Side-chain swaps in a minibinder against an SseB domain protein

The target is a bacterial SseB protein N-terminal domain-containing protein, or possibly one domain of it.

Target sequence: MTELDDALEVLRQDTRNPEKQSRFYDLFLNSEFYIPTYITPENTDEKVEESGENRQGTPLVMEADGNDFLVLFSTLDRLNEWAKSEATYIQVPGHVIAENSTHPLHWVLNLGTEHVKIFVPDEIDWLKEAVALCKEEAGVGQKPSS

Starting binder sequence: QALELIDHEDVPPERITGPQRALARAARASGARPRVAIATAVFPVDPGRRYRVPEEEARRASEVARRSLENDRELHRRIFGRQ

Predicted structure:
Amino acid sequence: MTELDDALEVLRQDTRNPEKQSRFYDLFLNSEFYIPTYITPENTDEKVEESGENRQGTPLVMEADGNDFLVLFSTLDRLNEWAKSEATYIQVPGHVIAENSTHPLHWVLNLGTEHVKIFVPDEIDWLKEAVALCKEEAGVGQKPSS
Amino acid sequence: QALELIDHEDVPPERITGPQRALARAARASGARPRVAIATAVFPVDPGRRYRVPEEEARRASEVARRSLENDRELHRRIFGRQ
């Protein structure tokens, strides 16, 4: 049970509550997630690792019912239990995942657990806008008076 | 642009490793077709920065969040719950 799991469960009991929405989505944006990745032929090393301040990899995407789902896990144990092996992965913050989701894409978080959540494209677009506003707000916080 | 994807089944078999086979099996067991991006994705990380949903934006878009939260268990069951 994680803080993110608790926030999601609280939100599910009162879905219209803006404070509970903010708590869950703020936790998501500021948490790191494990994304299963493939090792490509050019990189036959099973250690597809983060390099400095960049995370690189070839993410697994699942297609079902005509929709593409990026697979996310909040803990490595959840990823490995879903994969039934030690999977290769990258670890990426939620806000980075949102910024880099550029086509009609769903996310499925914590598949195979009681804490699973699917994110829909409209929801993802909303999170992308929130991140953009946060970046603009940081710049605006230095606005000159006059 | 859109992420360019290929089917796992189109990856040459001699290039498929144990971890890739495990991921493909897990995807199929979940009722999905495994796909992979044809190019390495890069995720720039900006450490030390905090993000939040601004209050005005949360209020304006709360219906999108509500609909997703109320519908995702049914969507999960329909798409991933057929094992």

All structures and binding outcomes described here are computed, and none has been measured.

1. The first mutant swaps binder Arg52 to Lys and Glu70 to Tyr, and is predicted to weaken binding. Lys52 gains a salt bridge to target Asp26, but Tyr70, on the binder's second helix, gives up the glutamate's hydrogen bond and packing with target Thr15. That loss may outweigh the gain. The starting design remains the parent sequence.

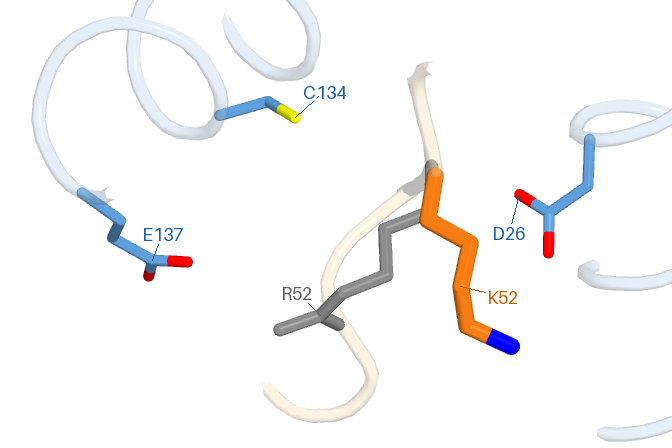
Binder Arg52 to Lys near target Asp26, Cys134 and Glu137, with the old side chain gray, the new one orange and target residues blue. The close-ups each come from a single predicted structure, whose polar contacts are dashed; the discussion ignores those that don't recur across predictions.

2. Ala2 to Gln, Ala24 to Leu, Ala65 to Ser and Ile79 to Asp are together predicted to impair binding severely. Leu24 reaches target Tyr38 and Ser65 hydrogen-bonds to target Tyr25, but Asp79 loses the isoleucine's packing against target Asp65 and Phe69. A carboxylate probably suits neither an acidic nor an aromatic neighbor.

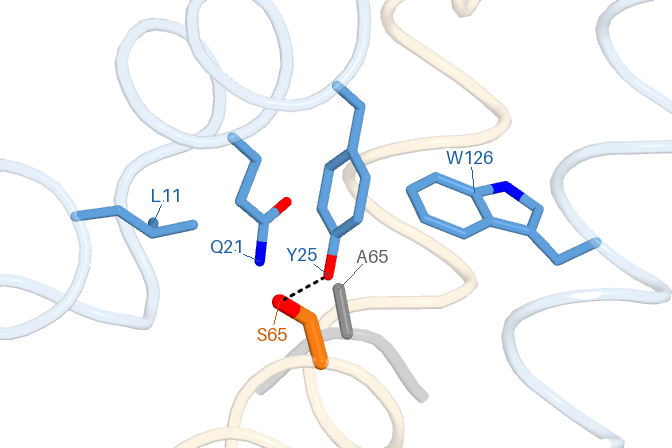
Ala65 to Ser beside target Gln21, Tyr25 and Trp126.

3. Combining Arg15 to His, Ala26 to Glu, Glu63 to Gly and Phe80 to Val is predicted to weaken binding greatly. The mutant cannot be placed reliably on the target, so only the old contacts offer clues. Valine may underfill the site Phe80 occupies among target Met62, Phe69, Val108, Leu111 and Ile118, while Glu26 would bring charge against target Trp82 and Ala83.

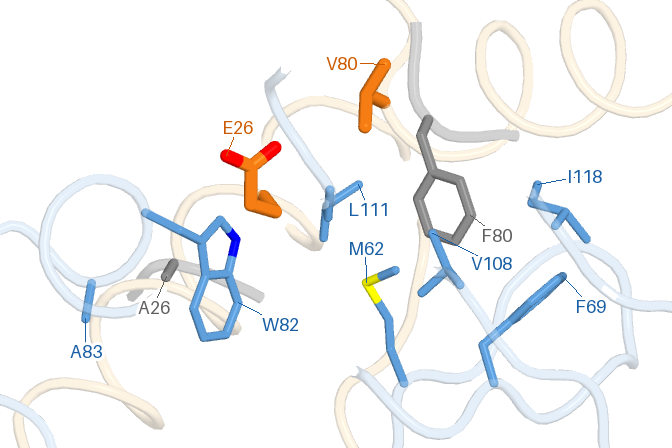
Phe80 to Val and Ala26 to Glu, with target Met62, Phe69, Trp82 and Ile118.

4. With Ser62 to Phe and Ile79 to His, predicted binding is essentially unchanged, and the parent sequence stays. Phe62 trades a backbone hydrogen bond with target Gln21 for packing against target Arg16 and Gln21. His79 still meets target Asp65 and Phe69, suggesting that isoleucine is dispensable there.

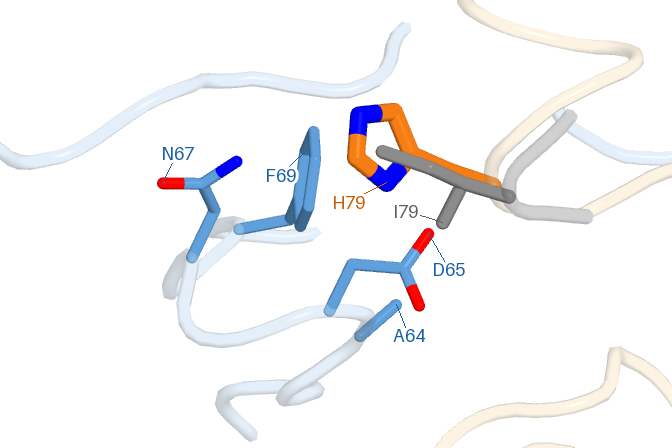
Ile79 to His near target Ala64, Asp65 and Phe69.

5. Arg35 to His with Arg49 to Trp is predicted to impair binding sharply. On the binder's second strand, His35 keeps the backbone pairing with target Val61 but loses the salt bridge to target Asp68, and binder Ala41 loses its pairing with target Gly57. New packing of Trp49 against target Ala138 and Val140 apparently cannot compensate.

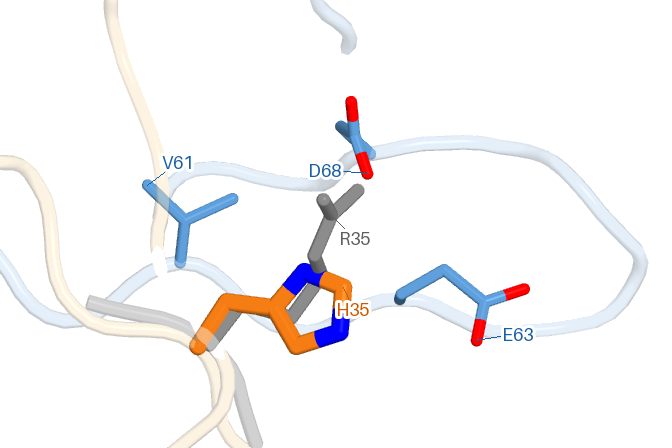
Arg35 to His beside target Val61, Glu63 and Asp68.

6. Ser68 to Ala and Ile79 to Ala, both on the second helix, are predicted to improve binding, and enter the parent sequence. Ala68 rests against target Glu123, giving up hydrogen bonds to target Lys117, Glu123 and the Ile118 backbone, which binder Asp72 now bonds instead. Ala79 still touches target Phe69. Alanine's preference for helices may help, though neither swap is tested alone.

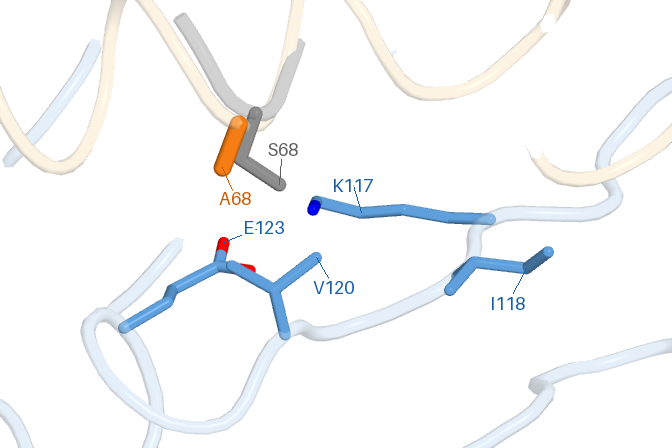
Ser68 to Ala near target Lys117, Ile118 and Glu123.

7. A mutant carrying Ala41 to Val, Asp46 to Glu, Leu69 to Ile and His76 to Val is predicted to strengthen binding. Ile69 adds target Arg12 to its contacts with target Leu11, Thr15 and Lys117, and Val76 reaches target Ile118 as well as Val116. Val41 keeps the alanine's contacts, and Glu46 makes no lasting ones. Fuller packing along the second helix is a plausible cause, and all four swaps carry forward.

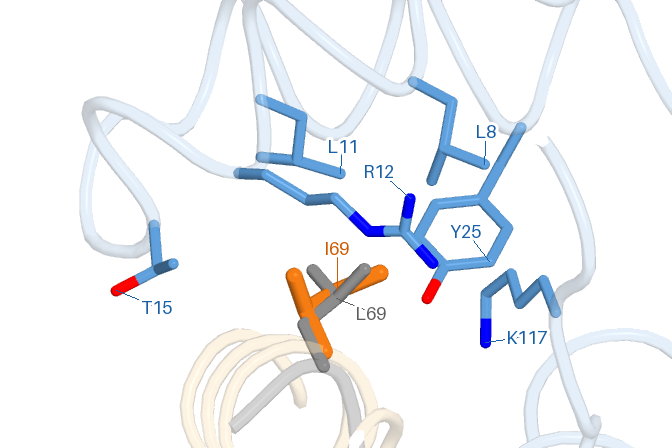
Leu69 to Ile among target Leu11, Arg12, Thr15 and Lys117.

8. Ala22 to Trp, Val42 to Asp, Val45 to Thr and Ile69 to Gln are predicted to weaken binding markedly. Around the third strand, Asp42 loses target Asn54, and Thr45 loses the backbone pairing with target Glu53 and packing against target Pro93. Gln69 lets go of target Lys117. These positions seem to favor nonpolar side chains, whatever Trp22 gains against target Ser85.

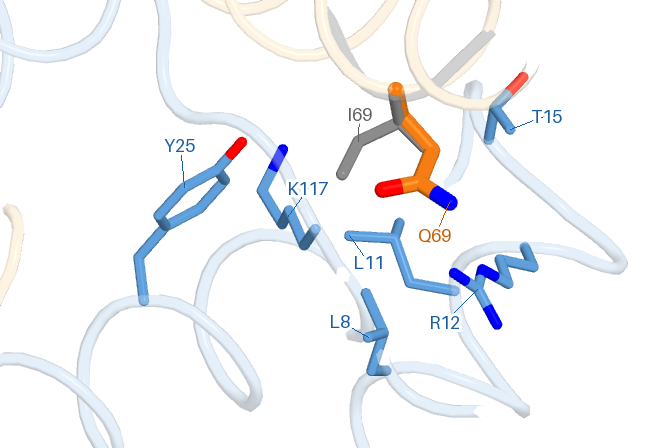
Ile69 to Gln among target Leu11, Arg12, Thr15 and Lys117.

9. Pairing Ala24 to Ile with Ala32 to Glu is predicted to impair binding heavily. Neither new residue holds a contact with the target. Ala24 only grazes target Tyr38, whereas Ala32 lies against target Met62, so placing a charge at that nonpolar contact may be the costlier change.

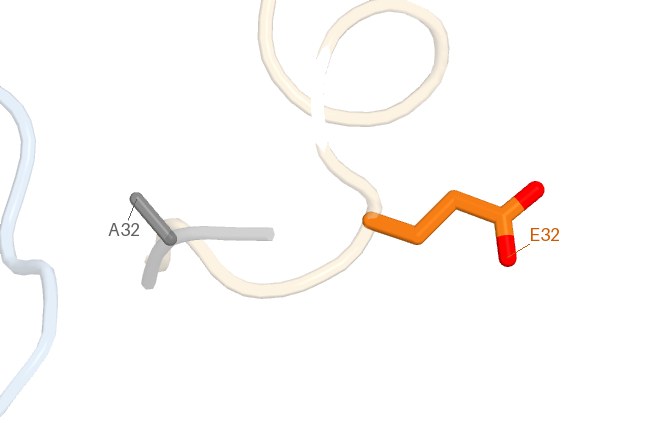
Ala32 to Glu, with the old binder superimposed on the new pose.

10. Ala65 to Ile and Val76 to Glu leave predicted binding about level and are not kept. Ile65 retains target Gln21, Tyr25 and Trp126, and Glu76 retains target Val116 and Ile118. The glutamate's methylene groups may stand in for valine.

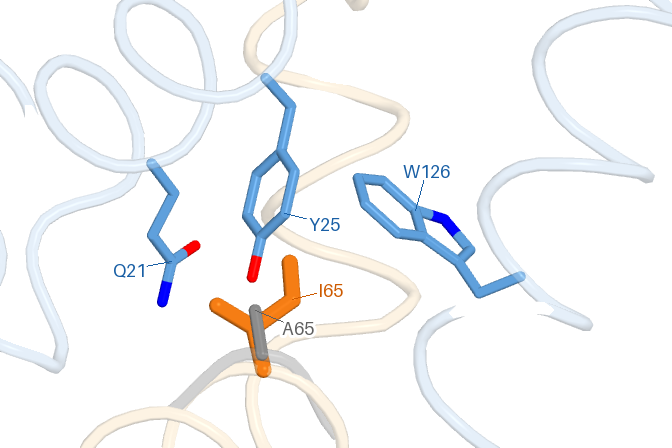
Ala65 to Ile beside target Gln21, Tyr25 and Trp126.

11. Swapping Phe43 to Leu and Arg78 to Lys is predicted to weaken binding. Phe43 pairs with the backbone of target Arg55 and nestles among target Pro59, Ile90, Val92, Val96 and Asn100, whereas leucine merely brushes Val96. Lys78 loses the salt bridge to target Asp65. Either loss could account for the result.

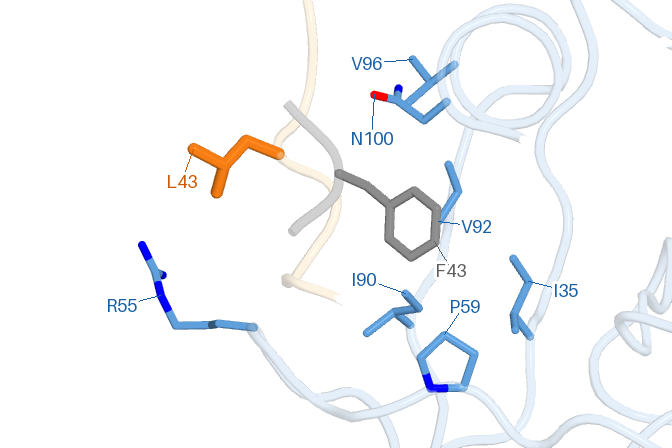
Phe43 to Leu among target Pro59, Ile90, Val92 and Val96.

12. Pro54 to Ser with Ala61 to Tyr makes little difference to predicted binding, so the parent sequence stands. Ser54 sheds the proline's packing against target Ala130 and Leu133, while Tyr61 stays on target Trp126 and adds a hydrogen bond to target Glu129. The effects may cancel.

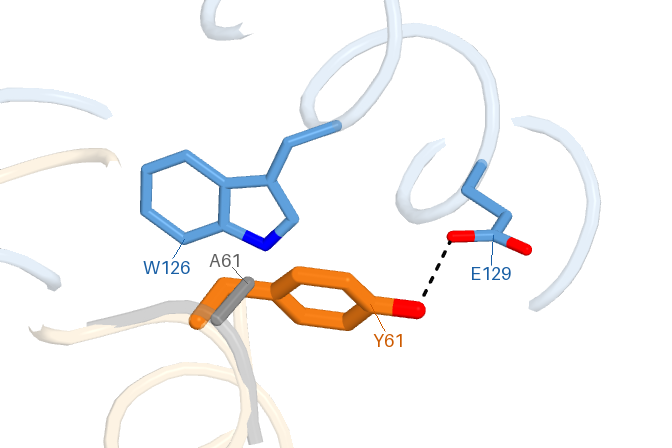
Ala61 to Tyr beside target Trp126 and Glu129.

13. Ala26 to Gly and Glu46 to Asp are predicted to impair binding. Binder position 46 has no lasting contact either way, which points toward the glycine. It removes a methyl group lying against target Trp82 and Ala83 and may loosen the first helix. Binder His8 also loses its hold on target Tyr38.

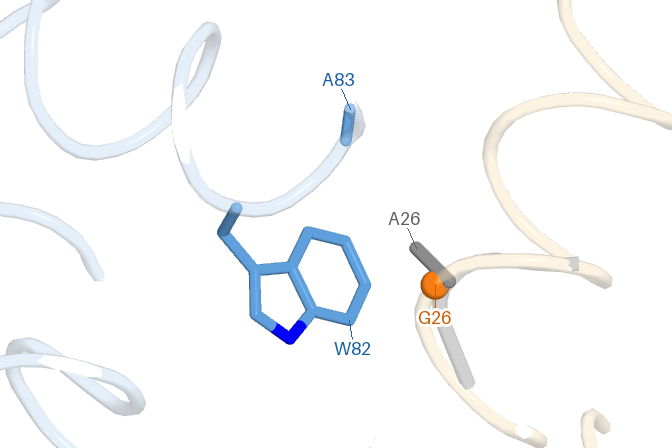
Ala26 to Gly next to target Trp82 and Ala83.

14. Together, Gln20 to Ser and Glu57 to Leu are predicted to improve binding, and both join the parent sequence. Ser20 stays against target Tyr38. Leu57 keeps target Trp126 and Leu133 and adds target Glu129 and Ala130, while binder Arg60 forms a salt bridge with that glutamate. Leucine probably suits this largely nonpolar patch and removes an acid from beside another acid.

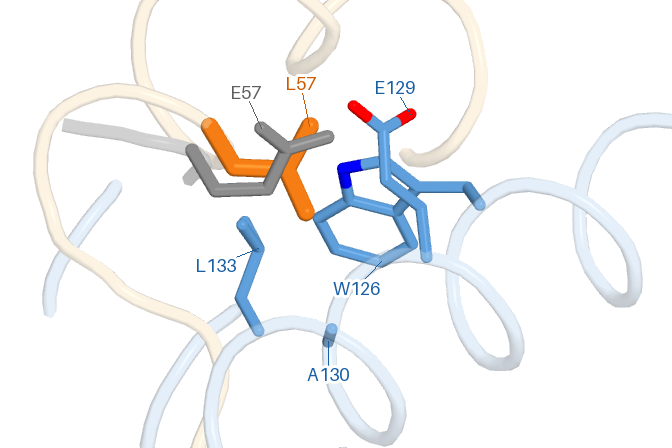
Glu57 to Leu against target Trp126, Glu129, Ala130 and Leu133.

15. The combination of Ala24 to Leu, Ala27 to Ser, Val76 to Ser and Arg78 to Val is predicted to weaken binding greatly. Ser27 keeps target Met62, but Ser76 scarcely reaches target Val116 and Ile118, and Val78 nearly loses target Asp65. Leu24 meets target Tyr38 as binder His8 leaves it. Several losses probably add up.

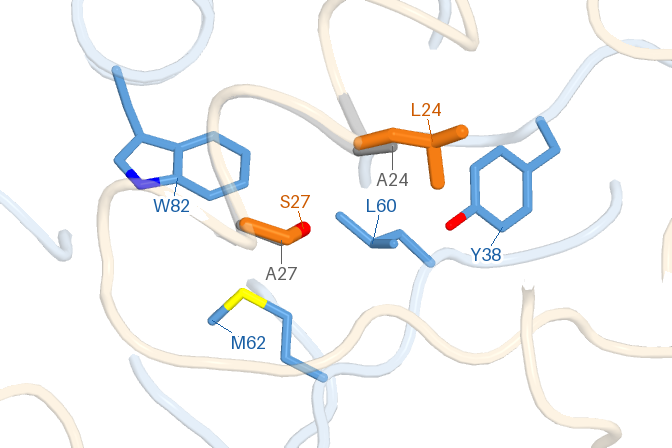
Ala27 to Ser and Ala24 to Leu, with target Tyr38, Leu60, Met62 and Trp82.

16. Ala24 to Leu, Glu70 to Trp, Leu75 to Arg and Arg78 to Gln are predicted to impair binding. Arg75 gains packing against target Ile118 and Val120. However, Trp70 loses the hydrogen bond to target Thr15, Gln78 only skims target Asp65, and binder His8 again parts from target Tyr38. The lost contacts seem to matter more.

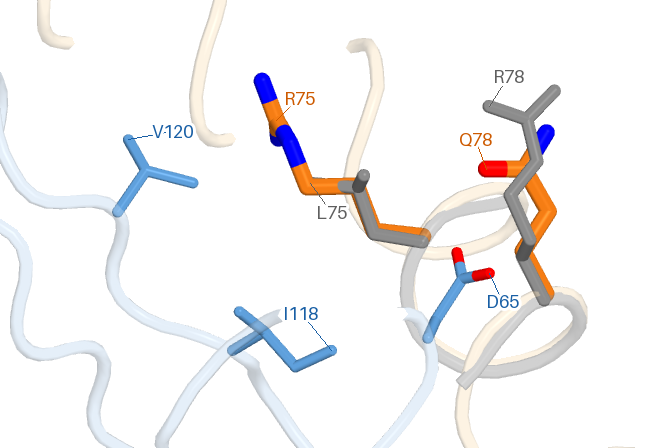
Leu75 to Arg and Arg78 to Gln near target Asp65, Ile118 and Val120.

The best design is mutant 14, predicted to bind far more strongly than the start. It carries Gln20 to Ser, Ala41 to Val, Asp46 to Glu, Glu57 to Leu, Ser68 to Ala, Leu69 to Ile, His76 to Val and Ile79 to Ala.

Final binder sequence: QALELIDHEDVPPERITGPSRALARAARASGARPRVAIATVVFPVEPGRRYRVPEELARRASEVARRAIENDRELVRRAFGRQ

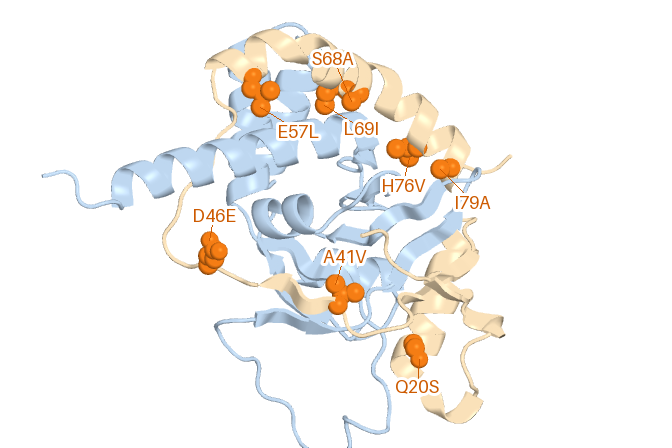
The final complex, with the target pale blue, the binder pale orange and side chains that differ from the start as orange spheres.

Because the swaps come in groups, preferences at single positions are inferences. The predictions favor binder strands that pair with the target backbone between Glu53 and Glu63, with aromatic anchors at binder Phe43 and Phe80. Binder Tyr51, never varied, also packs broadly, against target Leu29, His95 and Val131 among others.

Along the binder's second helix, they favor leucine at 57 against target Trp126 and Leu133, alanine at 68 and 79, isoleucine at 69, and enough side chain at 76 to cover target Val116 and Ile118. Elsewhere on the binder, they favor alanine at 26 and 32 and valine at 42 and 45. The polar pairings to preserve are binder His8 with target Tyr38, binder Arg35 with target Asp68, binder Glu70 with target Thr15, and binder Arg78 with target Asp65. The predictions disfavor acids at binder positions 26, 32, 42 and 79, glycine at 26, aromatics at 70 and smaller residues at 43 and 80. Larger residues at 24 appear only in mutants predicted to bind more weakly, so alanine is the safer choice there.